Student: The target is a GTP-binding protein from Alphaproteobacteria.

Target sequence: MTHIAQHLHDAFPEHSALIATLKIDDAHFQGLAEDFDALDQAIVHAEAGDDPATYERIEAMKKERLALLDTVAAYLAGKV

Starting nanobody, numbered sequentially: AVQLQASGGGFVQPGGSLRLSCAASGFNLSIYIMGWFRQAPGKEREFVSAIDGIDGTTYYADSVKGRFTISRDNSKNTVYLQMNSLRAEDTATYYCARADVLLLGDVRDPSAYDVWGQGTQVTVSS

Modelled complex:
Amino acid sequence: MTHIAQHLHDAFPEHSALIATLKIDDAHFQGLAEDFDALDQAIVHAEAGDDPATYERIEAMKKERLALLDTVAAYLAGKV
Amino acid sequence: AVQLQASGGGFVQPGGSLRLSCAASGFNLSIYIMGWFRQAPGKEREFVSAIDGIDGTTYYADSVKGRFTISRDNSKNTVYLQMNSLRAEDTATYYCARADVLLLGDVRDPSAYDVWGQGTQVTVSS
């Protein structure tokens, strides 16, 4: 739980207070944050050699992570 | 809340077809591995099919290859199992499940899956 919050705060330091609020109050944001953490951790594990991921799969995960960050950025902008 | 809702089961004659659906809520199925398992009375839960949300790779048990097709509709956050040429041995309760993309695991192993839907009954009988 706290790990999910830390990663998004790093990506959007200007929205730190808003992220803290949405993690408590907004089920949609909670889902986005959980998806981001799952995907980010999968990339970390794959790059550390902890699972047998192909180069192509790692690149696809990175593309999904960027798309998810764009989704979060748009969502946060709509809340400001 | 993370939930999976399986539906589409029913009674069908041998050689018939059914399409199962698994609607996901609380997460984006396009970044997880989604699987179908089945369990007949008195037997262990067995792997049927899986789809990797990240790269679209599909997996099938040997017993269903060529007859079943797994697919997804990301806009509806739903996974499907098209079952053709059904046989009596396909009679079972069918479960959909989500595997954590973070964890090292065999997509065929039920222990790799962290969220399970309720079952939907498929009965193939003359």

Tutor: Every structure and effect on binding here comes from computation, not experiment.

Student: In the nanobody, Asn28 makes a backbone hydrogen bond with target Asp35, and Ile31 rests against target Asp35, Leu39 and Glu64. Is N28R+I31V, in CDR1, a downgrade?

Tutor: No, a predicted upgrade, and it becomes the running best. Arg28 keeps the bond and reaches target Leu68, Val31 leaves target Leu39, and binder Ser30 and Asp55 bond with target Glu64 and Arg57, respectively. Arginine may suit this acidic neighborhood, though either mutation could be responsible.

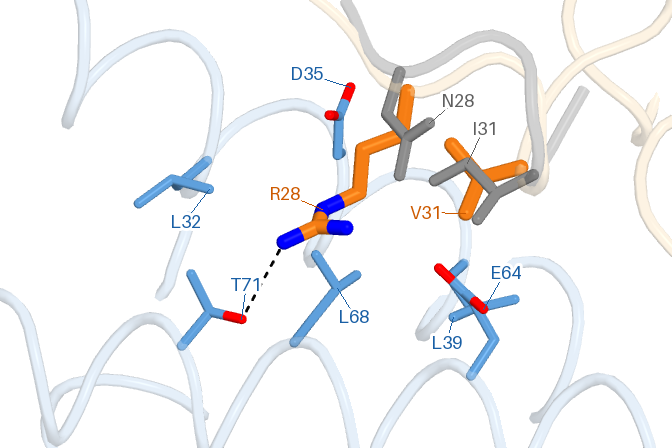
N28R+I31V near target Asp35, Leu39, Glu64 and Leu68, with old side chains gray, new ones orange and target residues blue. Throughout, dashed lines are the polar contacts of just the one model drawn; the discussion ignores those that don't recur across predictions.

Student: Phe27 grazes target Asp35, and Val101 in CDR3 grazes target Ala42 and Arg57. Does F27K+V101E hold on as well?

Tutor: No, it is predicted to hold far less well, with no reliable placement. Charges may be costly replacements for these nonpolar side chains.

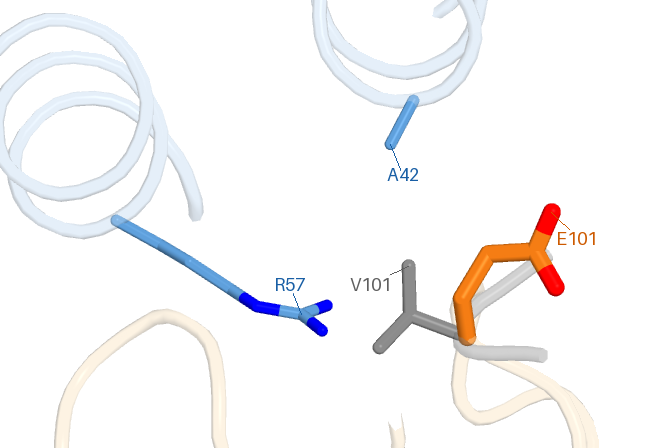
V101E beside target Ala42 and Arg57.

Student: Leu102 lies against target Gln41, Ala42 and His45, while Leu104 brushes target Asp51. Does L102W+L104N enhance binding?

Tutor: No, predicted binding is essentially unaltered, so neither mutation stays. Trp102 covers the same patch, Asn104 has no lasting contact, and binder Arg98 pairs with target Glu34. Small gains and losses may cancel.

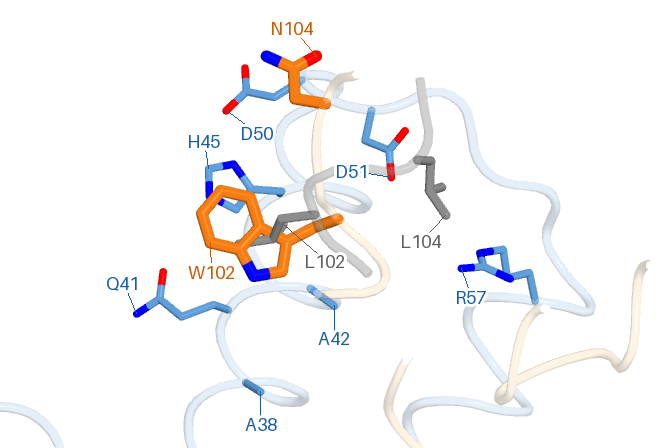
L102W+L104N near target Gln41, Ala42, His45 and Asp51.

Student: Val31 touches target Asp35 and Glu64. Tyr32 hydrogen-bonds to target Asp35 and touches target Ala38. Is V31T+Y32F a gain, a loss or neutral?

Tutor: A large predicted loss, without a dependable pose. Phenylalanine lacks tyrosine's hydrogen-bonding hydroxyl, a plausible cause, though polar threonine could also hurt.

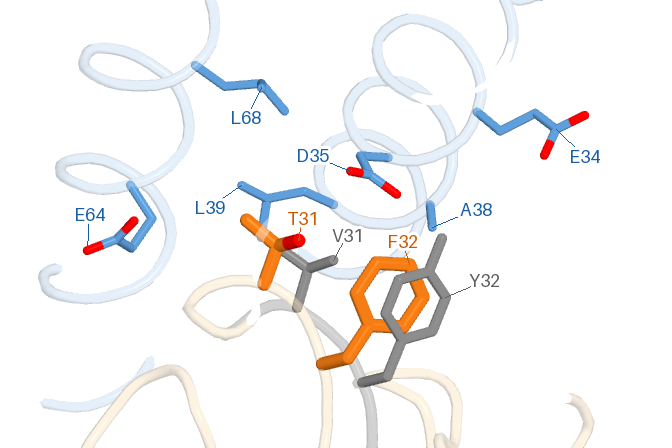
V31T+Y32F near target Asp35, Ala38 and Glu64.

Student: Asp100 just reaches target Ala38, and Val101 still grazes target Ala42 and Arg57. Is D100N+V101L tighter or looser?

Tutor: Tighter in the prediction, and it is carried forward. Asn100 remains marginal, while Leu101 settles against target Ala42. Extra hydrophobic reach may help, as may shedding a negative charge near an acidic helix.

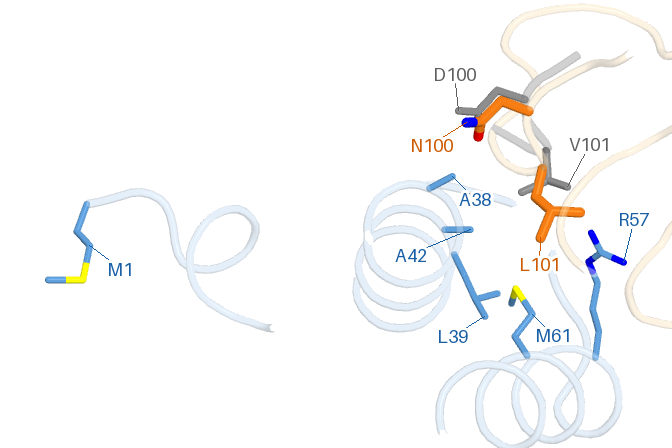
D100N+V101L near target Ala38, Ala42, Arg57 and Met61.

Student: Gly26 skims target Gly31, and Ser30 hydrogen-bonds to target Glu64. Is G26T+S30L predicted to strengthen or weaken binding?

Tutor: To weaken it greatly. Thr26 stays peripheral, Leu30 meets target Glu64 without the bond, and binder Arg28 and Val31 lose packing against target Asp35. A greasy group probably suits that glutamate poorly.

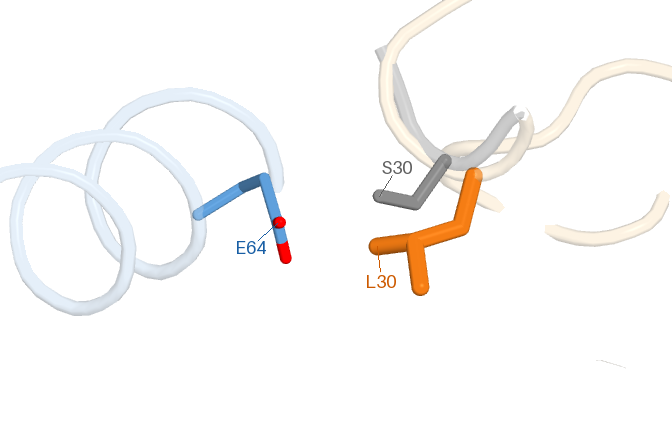
S30L beside target Glu64.

Student: Tyr32 bonds to target Asp35, and Asp52 in CDR2 forms a salt bridge with target Arg57. Should Y32I+D52Q count as a downgrade?

Tutor: Yes, a steep predicted downgrade, with no trustworthy pose. Removing both the hydroxyl and the charge likely costs polar anchors on both loops.

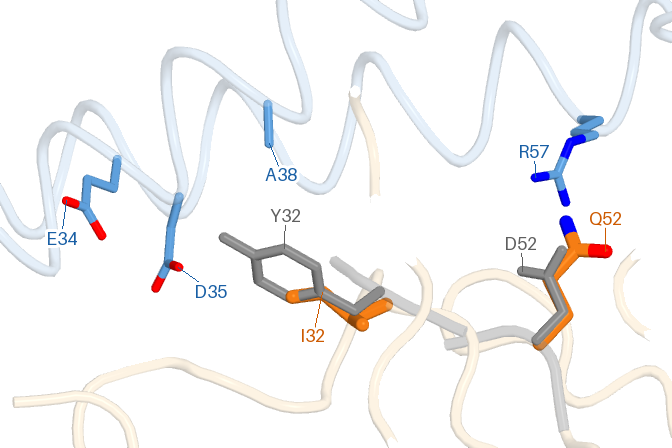
Y32I+D52Q laid onto the earlier design's pose, near target Asp35, Ala38 and Arg57.

Student: Arg28 contacts target Asp35 and Leu68, and Val31 sits against target Asp35 and Glu64. Does R28L+V31F hold on as well as before?

Tutor: No, its modelled hold is far weaker and its placement uncertain. Phenylalanine may be too bulky at 31, but this pair cannot establish that.

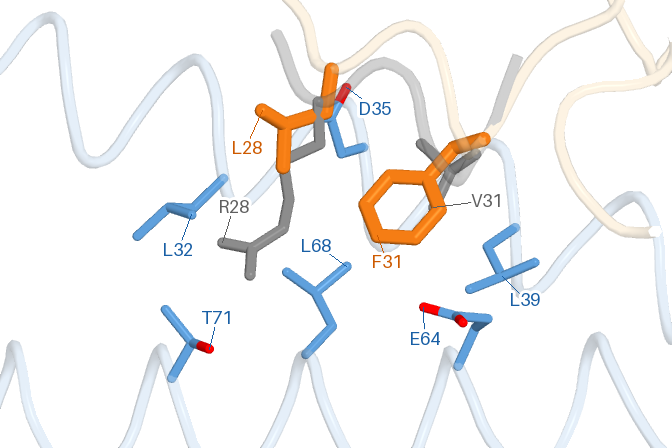
R28L+V31F near target Asp35, Leu39, Glu64 and Leu68.

Student: Ile54 lies on target Ala60, Met61 and Glu64, and Leu101 on target Ala42. Is binding enhanced by I54L+L101P?

Tutor: No, computed binding is about the same, and the running best stands. Leu54 keeps those partners, and Pro101 touches target Ala38 and Ala42. Both remain nonpolar, which may explain the tolerance.

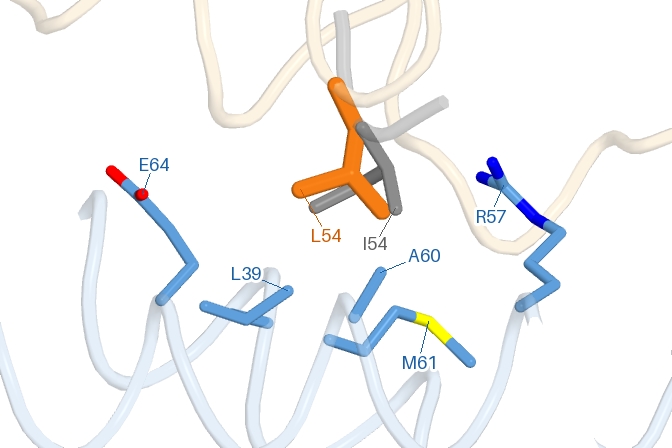
I54L near target Ala60, Met61 and Glu64.

Student: Gly26 and Asn100 lightly touch target Gly31 and Ala38, respectively. Is G26D+N100P a gain, a loss or neutral?

Tutor: A predicted loss. Asp26 stays marginal and Pro100 has no steady partner. The contacts explain little, though altered loop flexibility might matter.

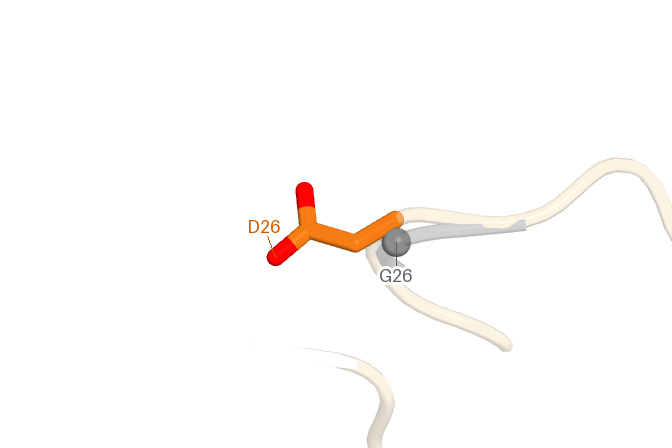
G26D, with no target residue close enough to draw.

Student: Leu102 now rests on target His45, and Asp106 has no stable contact. Is L102Y+D106R a tighter or looser binder?

Tutor: Tighter, by prediction, making it the running best. Tyr102 spans target Gln41, Ala42 and His45. Binder Asn100 bonds to the backbone of target Ala38, and Leu101 gains target Met61 and a backbone bond with target Arg57, although binder Asp55 loses its salt bridge. CDR3 seems better seated. Arg106 has no steady partner but might help through overall charge.

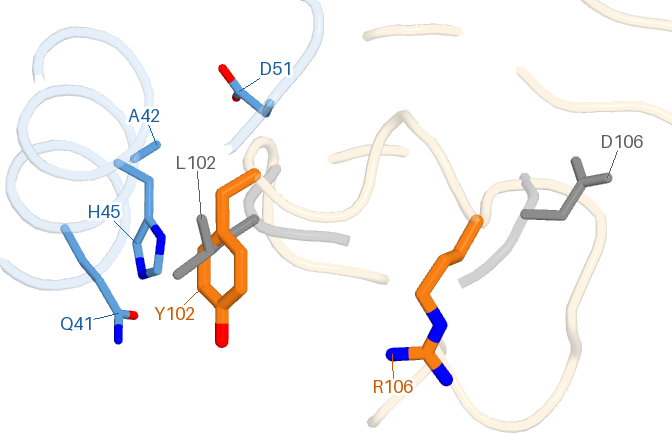
L102Y+D106R near target Gln41, Ala42, His45 and Asp51.

Student: Phe27 grazes target Asp35, and Leu104 now leans on target Pro52 and Arg57. Does F27K+L104E strengthen or weaken binding?

Tutor: It is predicted to weaken it sharply, although Lys27 forms salt bridges with target Glu34 and Asp35, and Glu104 makes a backbone bond with target Asp51. Lost hydrophobic packing and binder Asn100's lost bond may outweigh these.

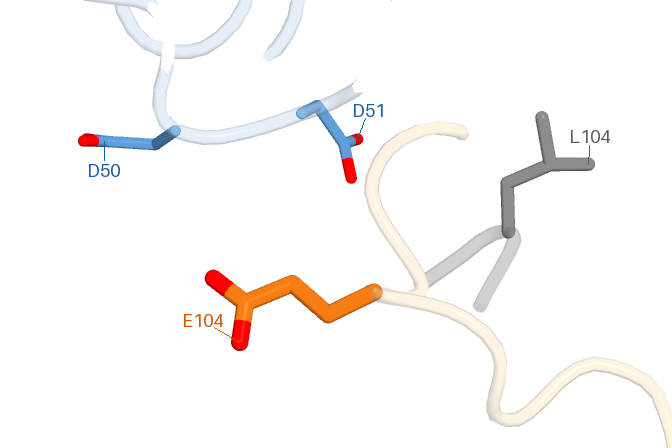
L104E near target Asp50 and Asp51, with the old binder laid onto the new pose.

Student: Phe27 skims target Asp35, while Ile54 covers target Arg57, Ala60, Met61 and Glu64. Is F27N+I54V a downgrade?

Tutor: Yes, a predicted downgrade. Asn27 still only skims, and Val54 retains just target Ala60 and Met61. Valine may be too short, or Phe27 may support its own loop.

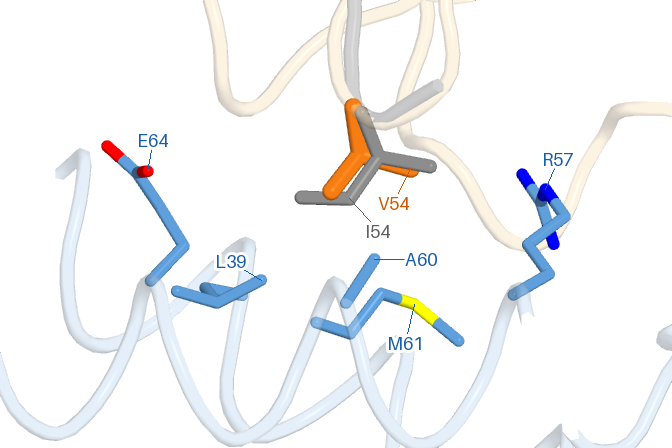
I54V near target Arg57, Ala60, Met61 and Glu64.

Student: Ile54 covers that same patch, and Leu101 contacts target Ala42, Arg57 and Met61. Does I54S+L101E hold on equally well?

Tutor: No, far less well in the model. Ser54 touches only target Met61, and Glu101 trades its packing for a salt bridge with target Arg57. That apparently cannot replace the nonpolar cover.

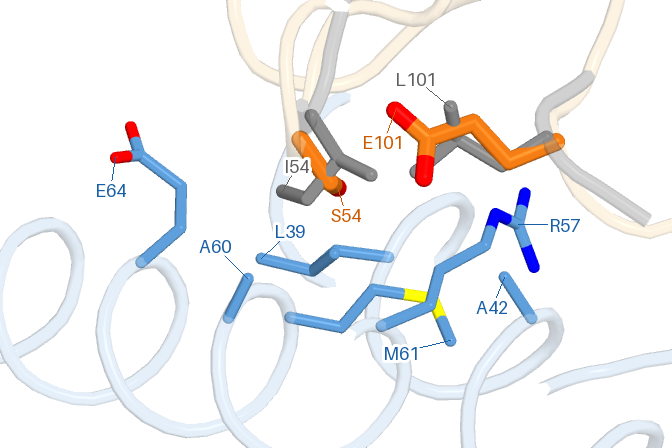
I54S+L101E near target Ala42, Arg57 and Met61.

Student: Tyr32 engages target Asp35 and Ala38, and Tyr102 spans target Gln41, Ala42 and His45. Does Y32T+Y102F enhance binding?

Tutor: No, predicted binding is diminished. Thr32 loses steady contact, probably being too short, and Phe102 lets go of target Gln41. Either could contribute.

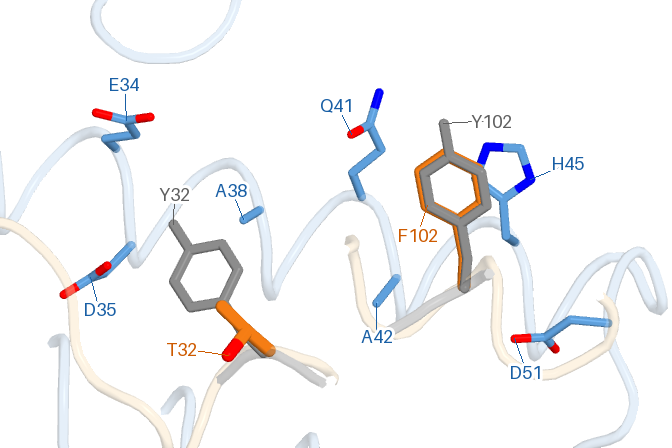
Y32T+Y102F near target Asp35, Ala38, Gln41 and His45.

Student: Arg28 bonds to target Asp35 and touches target Leu68, while Val107 has no regular partner. Is R28L+V107A a gain, a loss or neutral?

Tutor: Neutral, as computed, and not kept. Leu28 loses target Leu68 but preserves the backbone bond, and Ala107 stays uninvolved. Arginine thus seems dispensable, which points to Phe31 as the trouble in R28L+V31F.

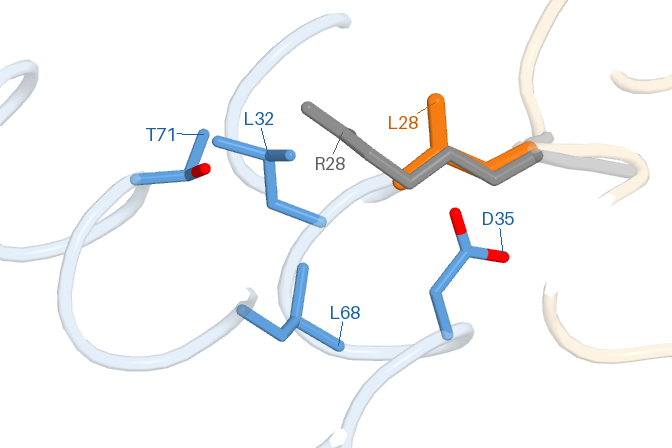
R28L near target Asp35 and Leu68.

Student: Asn100 bonds to target Ala38's backbone, and Leu101 meets target Ala42, Arg57 and Met61. Is N100W+L101Y tighter or looser?

Tutor: Much looser, by prediction. Trp100 lies on target Ala38 without the bond, and Tyr101 merely brushes target Gln41. The rings probably do not fit where the smaller residues sit.

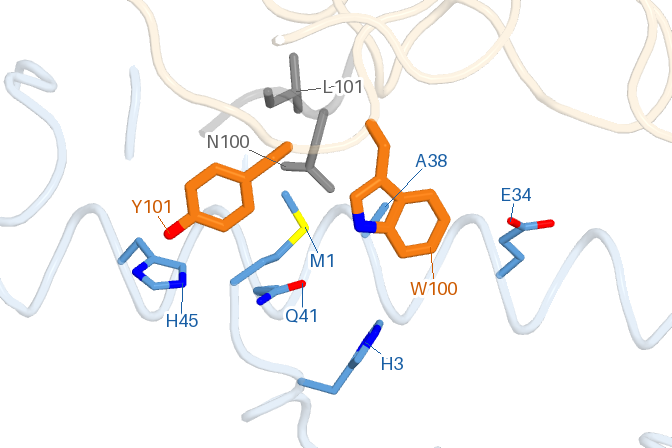
N100W+L101Y near target Ala38 and Gln41, with the old binder laid onto the new pose.

Student: Which design is best overall?

Tutor: The one carrying N28R+I31V, D100N+V101L and L102Y+D106R, predicted to bind far better than the start, with a confidently modelled interface.

Final sequence: AVQLQASGGGFVQPGGSLRLSCAASGFRLSVYIMGWFRQAPGKEREFVSAIDGIDGTTYYADSVKGRFTISRDNSKNTVYLQMNSLRAEDTATYYCARANLYLLGRVRDPSAYDVWGQGTQVTVSS

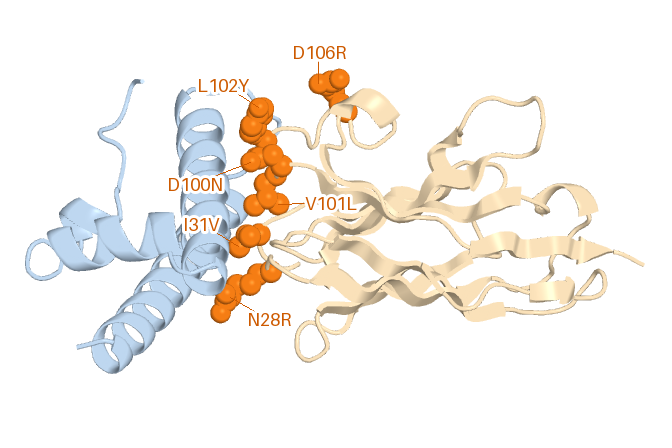
The final complex, with the target pale blue, the binder pale orange and side chains differing from the start as orange spheres.

Student: What does this target want from a binder?

Tutor: The predictions favor polar anchors around nonpolar packing on its helices. The binder's anchors are hydroxyls at Ser30 and Tyr32 for target Glu64 and Asp35, charges at Asp52 and Arg98 for target Arg57 and Glu34, and Asn100 for target Ala38's backbone. For packing, they favor a compact Val31, isoleucine or leucine at 54, Leu101 against target Ala42 and Met61, Tyr102 along target Gln41 and His45, and Leu104 by target Pro52.

Because mutations come in pairs, individual roles remain inferences. Still, the predictions argue against removing those anchors, replacing Phe27, shrinking 54, placing large rings at 31, 100 or 101, or putting glutamate at 101 or 104, even when new salt bridges appear.